# Side-chain preferences of a nanobody designed against Dictyostelium mgp4

The target was taken from GTPase activating protein homolog 4 (mgp4) of Dictyostelium discoideum: IPIEEIMFKQKSKFPNLDIPYILVLLVNLIKKLDNGMGMKTEGIFRIPGHTSEVNALKKLINEQGEYQFPPDLYSIHPIASLLKLWLREMPQPLIPNYVYDKSLECQSIEEFIVFFKFLPASNQKIITYLAGFLNELVQPDNVVTSKMNLDNVAMVFAPSFLRCDSQDMILANVDREKTLVKLIIEGYLKLS

The starting nanobody had this sequence: EVQLVESGGGLVQPGGSLRLSCAASGFTFDDWAMGWFRQAPGQEREFVAYIEWSSGETDYSDSAKGRFTISRDNAKNTVYLQMNSLKPEDTGVYFCAAARDHYTTGDLYDYWGQGTQVTVSS

Backbone model:
Amino acid sequence: IPIEEIMFKQKSKFPNLDIPYILVLLVNLIKKLDNGMGMKTEGIFRIPGHTSEVNALKKLINEQGEYQFPPDLYSIHPIASLLKLWLREMPQPLIPNYVYDKSLECQSIEEFIVFFKFLPASNQKIITYLAGFLNELVQPDNVVTSKMNLDNVAMVFAPSFLRCDSQDMILANVDREKTLVKLIIEGYLKLS
Amino acid sequence: EVQLVESGGGLVQPGGSLRLSCAASGFTFDDWAMGWFRQAPGQEREFVAYIEWSSGETDYSDSAKGRFTISRDNAKNTVYLQMNSLKPEDTGVYFCAAARDHYTTGDLYDYWGQGTQVTVSS
Repeated sequence: IPIEEIMFKQKSKFPNLDIPYILVLLVNLIKKLDNGMGMKTEGIFRIPGHTSEVNALKKLINEQGEYQFPPDLYSIHPIASLLKLWLREMPQPLIPNYVYDKSLECQSIEEFIVFFKFLPASNQKIITYLAGFLNELVQPDNVVTSKMNLDNVAMVFAPSFLRCDSQDMILANVDREKTLVKLIIEGYLKLS
Repeated sequence: EVQLVESGGGLVQPGGSLRLSCAASGFTFDDWAMGWFRQAPGQEREFVAYIEWSSGETDYSDSAKGRFTISRDNAKNTVYLQMNSLKPEDTGVYFCAAARDHYTTGDLYDYWGQGTQVTVSS
């Protein structure tokens, strides 16, 4: 469902939250699980969660509105997979299609900000939130154990930020999408 | 130009085995997740298995788990599906697909082969 509809539906329970609660839930679970060592999990965001676990989490959250993590779903990998999947399955991508081509021309975060400030407020807040999380994720003290550096994280998250509408251009744009996501992660402080 | 070409399908008796191959070209195979999907007559395409590109992690549908094995040979740009203990319910067209991440939903795969027919019948 669209971001605006999500924000409308959650307002009664989370009136002060300006991004979808599911994102905060999944990010906080990643940080909290494994005795606070979740972001150091080897291959985080690259190694898939088991399909049955990802689907069970998705169903529980979507159908019941459950916002507490069930105790029997301890593994980081299904949670990481669901975060990427949830973003990928949104009706519109975080970086809307109308700025897709222009966004891929960016060589700096300053160039991205030119149009970022005119995106819907929800998109701006979600992008800023995720960029901050991903910037923390790629800090050296996490990467030494996780083996997921900035380049790796940008590659696996690119489909969650951007969608290419032209099948002919998907291959041509892979590295360009990765480069843009790296810029966003590195420059996240300038987004706020 | 991306091409995914499946082969190895055919007619087999229940309890038999087949090995499907999918030869890939036109992209950096090592950087893409590969999946197998199947479609029985009158049914929607359904997930069978995927294999992740960097760690080689795999997952399977409930109907495939324990009987099918997905593998990849990056030197040959080829993904395989070894199918053992075949049942009539496994009959259908089997498609190879490529995606930028590991998905079980076909809509999220970017490239598809034309499919190879598998028929399990006495």

The site comprised a target loop containing Arg46, Ile47 and Pro48, together with nearby helices. These presented polar groups (Thr51, Ser81, Gln167), charges (Lys84, Arg88, Glu89, Glu177) and a hydrophobic patch (Ile170, Leu171, Val174). Numbering ran sequentially along each chain, following no antibody scheme.

All structures and effects on binding were computed, and none was measured. Each round mutated the best design so far, termed the baseline.

## 1. Asp59Phe

Asp59, in the binder's CDR2, lay against target Thr51 and hydrogen-bonded to its side chain and backbone. With phenylalanine there, predicted affinity fell sharply, and the mutation was dropped. The mutant could not be placed reliably on the target, probably because a phenyl ring cannot replace a carboxylate as a hydrogen-bond acceptor.

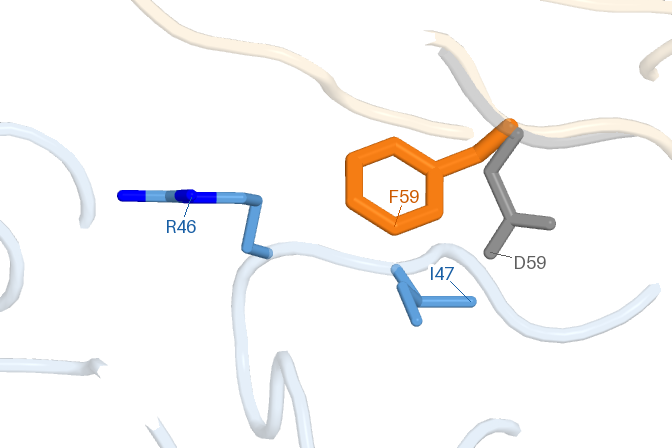
Asp59Phe, with the old binder laid onto the new pose, showing the old side chain in gray, the new in orange, and target Arg46 and Ile47 in blue. Only one of the repeated predictions is pictured each time, with dashes for its possible hydrogen bonds; some don't hold up in repeat predictions, and the text doesn't count them.

## 2. Tyr111Asp

In CDR3, Tyr111 rested on target Gln167 and Leu171. The aspartate variant ranked far lower, leaving the baseline unchanged. No dependable binding geometry emerged. A short, charged side chain was presumably a poor substitute for a ring covering hydrophobic surface.

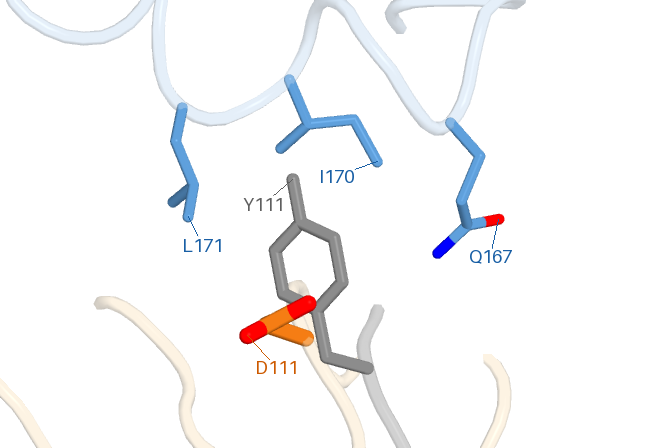
Tyr111Asp with target Gln167, Ile170 and Leu171.

## 3. His102Tyr

His102 of CDR3 touched target Pro48 and hydrogen-bonded to Ser81. Tyrosine was strongly favored by the calculation and entered the baseline. It kept those interactions, packed against target Ile47 and Ser81, and added a hydrogen bond to Lys84. The longer side chain appeared to span the target's loop and helix better, offering a ring to one and a hydroxyl to the other.

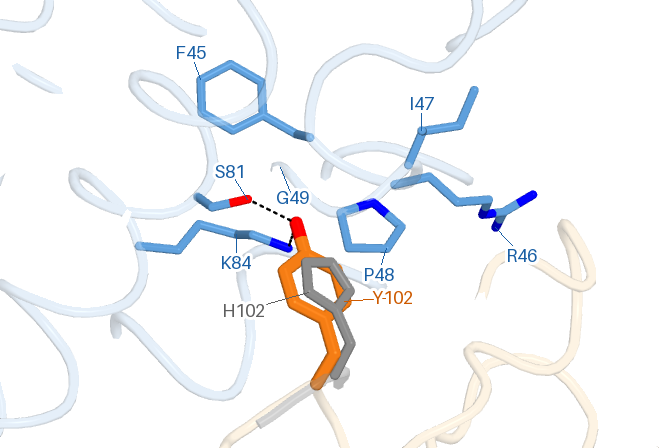
His102Tyr with target Ile47, Pro48, Ser81 and Lys84.

## 4. Glu52Trp and Leu108Asp

Glu52 in CDR2 grazed target Arg46 and Pro48, while Leu108 in CDR3 leaned on target Arg88. Computed binding went down when both were mutated, and neither change was kept.

Trp52 covered target Pro48 and hydrogen-bonded to the Arg46 backbone. Asp108 formed a salt bridge with target Arg88 but also approached Glu89. Repulsion between these acids may have outweighed the new contacts, although the tryptophan's bulk could also have been responsible.

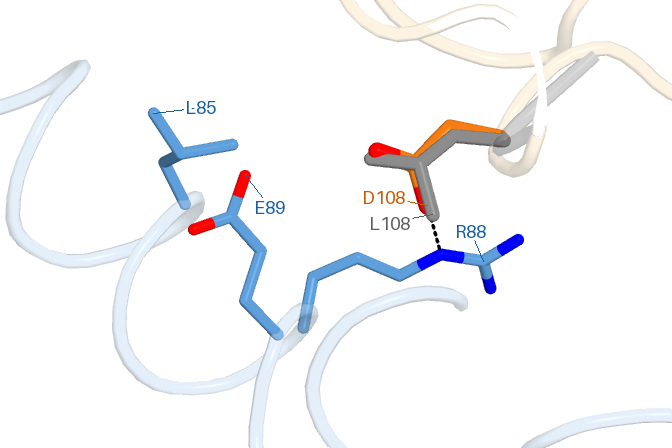
Leu108Asp with target Leu85, Arg88 and Glu89.

## 5. Arg100Trp

Arg100 of CDR3 lay along target Pro159 and Val174 and made a salt bridge with Glu177. Tryptophan was predicted to be severely damaging, so arginine stayed. The modelled complex became uncertain, plausibly because a rigid, neutral indole could not combine nonpolar packing with charge pairing as arginine had.

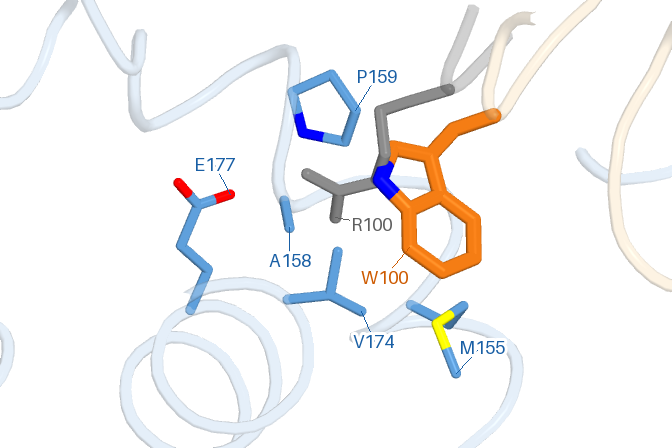
Arg100Trp with target Pro159, Val174 and Glu177.

## 6. Tyr102Gln

The binder's Tyr102 contacted target Ile47 and Pro48 and hydrogen-bonded to Ser81 and Lys84. Predicted affinity fell steeply with glutamine, and tyrosine was retained. Gln102 kept only the Pro48 contact, suggesting that a polar group needed the ring's reach and rigidity to engage the helix.

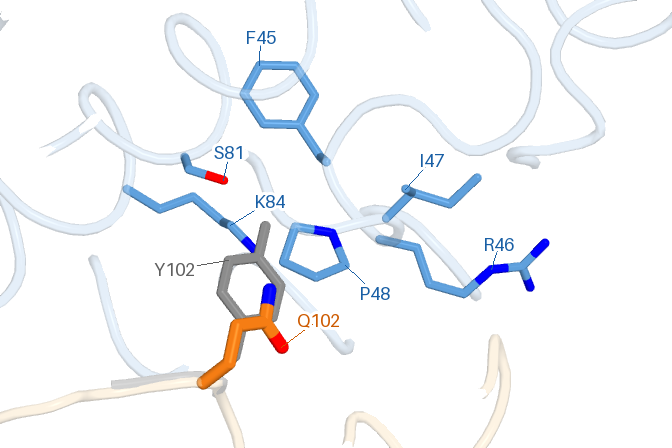
Tyr102Gln with target Ile47, Pro48, Ser81 and Lys84.

## 7. Thr105Arg and Leu108Phe

Within CDR3, Thr105 brushed target Glu89 and Leu108 sat against target Arg88. The double mutation was predicted to be advantageous and became the baseline.

Phe108 extended across target Arg88 and Glu89, whereas Arg105 only skimmed Glu89. Elsewhere, binder Glu52 gained a salt bridge with target Arg46. A broad, neutral ring may have suited the aliphatic stems of the oppositely charged target pair, but neither mutation was tested alone.

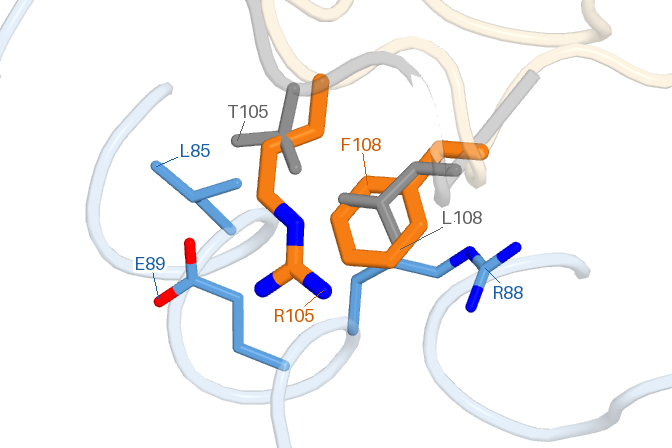
Leu108Phe and Thr105Arg with target Leu85, Arg88 and Glu89.

## 8. Trp53Gln and Ser54Asn

Trp53 and Ser54 of CDR2 both met target Arg46, and the tryptophan also reached Val156. The variant carrying glutamine and asparagine ranked lower and was set aside. Gln53 made only marginal contact with target Val156, as did Asn54 with Arg46, and binder Tyr102 lost its hydrogen bond to target Lys84. Removal of the indole's packing surface was a plausible cause, though the asparagine may have contributed.

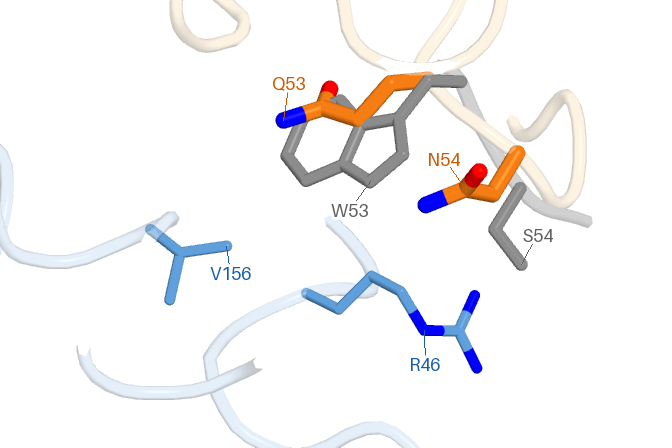
Trp53Gln and Ser54Asn with target Arg46 and Val156.

## 9. Arg105Thr and Phe108Lys

Binder Arg105 lay at the fringe of target Glu89, and Phe108 covered target Arg88 and Glu89. Restoring threonine while introducing lysine was strongly disfavored by the calculation, so the baseline stood. The nanobody's position was left unresolved. Lysine may have sacrificed ring packing and been repelled by target Arg88, but its effect could not be separated from the loss of Arg105.

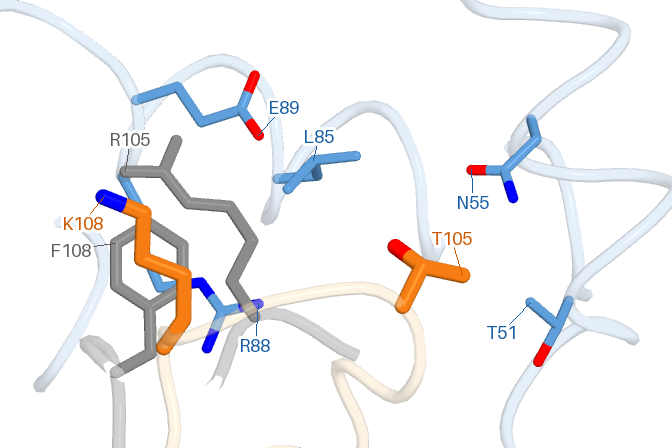
Phe108Lys and Arg105Thr with target Leu85, Arg88 and Glu89.

## 10. Tyr102Trp and Arg105His

In this baseline, binder Tyr102 lined the target loop from Arg46 to Pro48 and hydrogen-bonded to Ser81, Lys84 and the Ile47 backbone. Arg105 scarcely reached target Glu89. With both replaced, computed binding went down markedly, and the pair was discarded.

Trp102 packed against target Pro48 and Ser81 without any of those hydrogen bonds, while His105 grazed target Lys58. This suggested that aromatic bulk could not stand in for tyrosine's bonding pattern, although the histidine may have shared the cost.

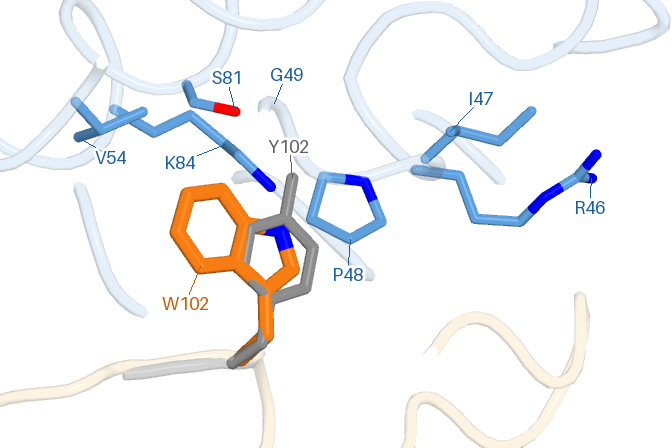
Tyr102Trp with target Ile47, Pro48, Ser81 and Lys84.

## 11. Ser54Asp and Tyr111His

Binder Ser54 touched target Arg46, and Tyr111 lay over target Ile170 and Leu171. The double mutant ranked far below the baseline and was not carried forward. Asp54 formed a salt bridge with target Arg46, but His111 only brushed Gln167 and Ile170 on the target. The smaller, more polar ring probably gave up more hydrophobic packing than the new charge pair could repay.

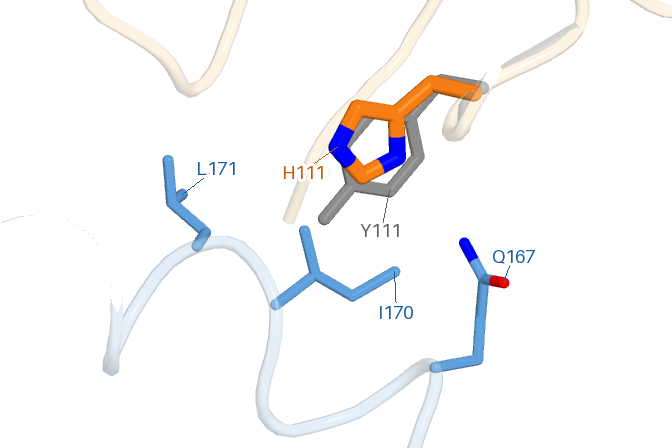
Tyr111His with target Gln167, Ile170 and Leu171.

## 12. Arg105Thr and Asp110Val

In CDR3, Arg105 made glancing contact with target Glu89, while Asp110 rested on target Ile170 and hydrogen-bonded through its own backbone to Gln167. Together the mutations were predicted to be highly damaging, and the baseline was kept.

Val110 preserved the aspartate's contacts, and Thr105 had no consistent partner. Binder Val2 and Trp32 lost touch with target Leu171, but the contacts at the mutated positions did not explain so large a decline.

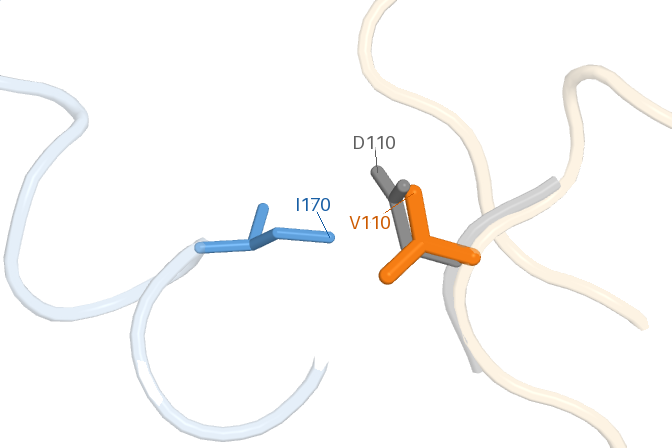
Asp110Val with target Ile170.

## 13. Glu52Thr and Ser54Asp

Both CDR2 residues engaged target Arg46, Glu52 through a salt bridge and Ser54 through packing. Predicted affinity rose with the two mutations, which joined the baseline.

Asp54 took over the salt bridge, and Thr52 settled against target Pro48. Moving the acid apparently preserved the charge pair while freeing position 52 for compact packing. Neither mutation was isolated, but the result pointed to Tyr111His as the likelier liability in round 11.

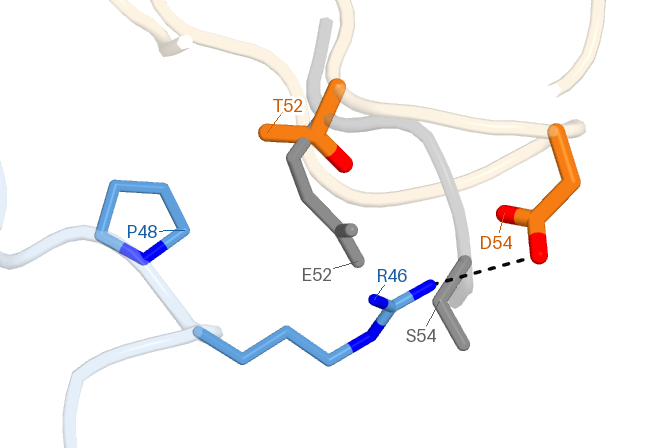
Glu52Thr and Ser54Asp with target Arg46 and Pro48.

## 14. Thr52Met and Arg100Tyr

Binder Thr52 contacted target Pro48, while Arg100 lay on target Val174 and paired with Glu177. The calculation heavily disfavored the methionine and tyrosine combination, which was dropped. No trustworthy arrangement of the complex was found. As in round 5, an aromatic residue at position 100 removed the charge complementing Glu177, a likely cause, though the longer methionine may also have interfered.

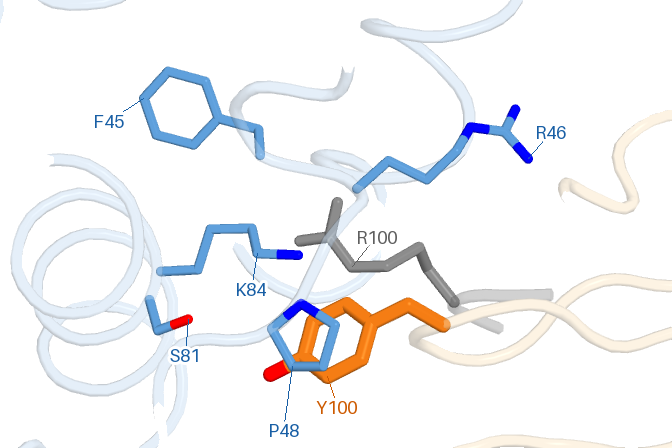
Arg100Tyr, with the old binder laid onto the new pose, shown with target Arg46, Pro48, Ser81 and Lys84.

## What the predictions favored

The best design came from round 13 and carried Glu52Thr, Ser54Asp, His102Tyr, Thr105Arg and Leu108Phe. It ranked far above the start, with a confidently predicted interface, and had this sequence: EVQLVESGGGLVQPGGSLRLSCAASGFTFDDWAMGWFRQAPGQEREFVAYITWDSGETDYSDSAKGRFTISRDNAKNTVYLQMNSLKPEDTGVYFCAAARDYYTRGDFYDYWGQGTQVTVSS

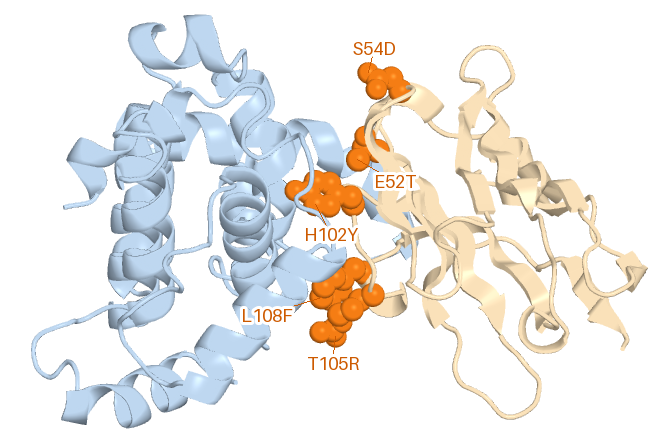
The final complex, with the target in pale blue, the binder in pale orange, and side chains differing from the start as orange spheres.

CDR3 carried much of the modelled interface. Single mutations gave the clearest preferences: tyrosine at 102 to link the target's Pro48 loop with Ser81 and Lys84, arginine at 100 opposite target Glu177, and tyrosine at 111 on the hydrophobic patch around target Leu171. In CDR2, they supported aspartate at 59 as a hydrogen-bond acceptor for target Thr51.

Evidence from paired mutations was less direct. The predictions favored a neutral aromatic ring at 108 over target Arg88 and Glu89, together with Arg105, which formed a salt bridge with Glu89 in the final model. Around target Arg46 and Pro48, they favored a compact threonine at 52, a broad tryptophan at 53 and an acid at 54.

The changes to avoid, according to the calculations, were aromatic residues at 59 or 100, smaller polar residues at 111, and replacements for tyrosine at 102. Variants with either charge at 108, bulky nonpolar residues at 52, or Val110 combined with Thr105 also ranked lower. A new salt bridge did not ensure higher predicted affinity, and the favored designs combined charge pairing with intact aromatic packing.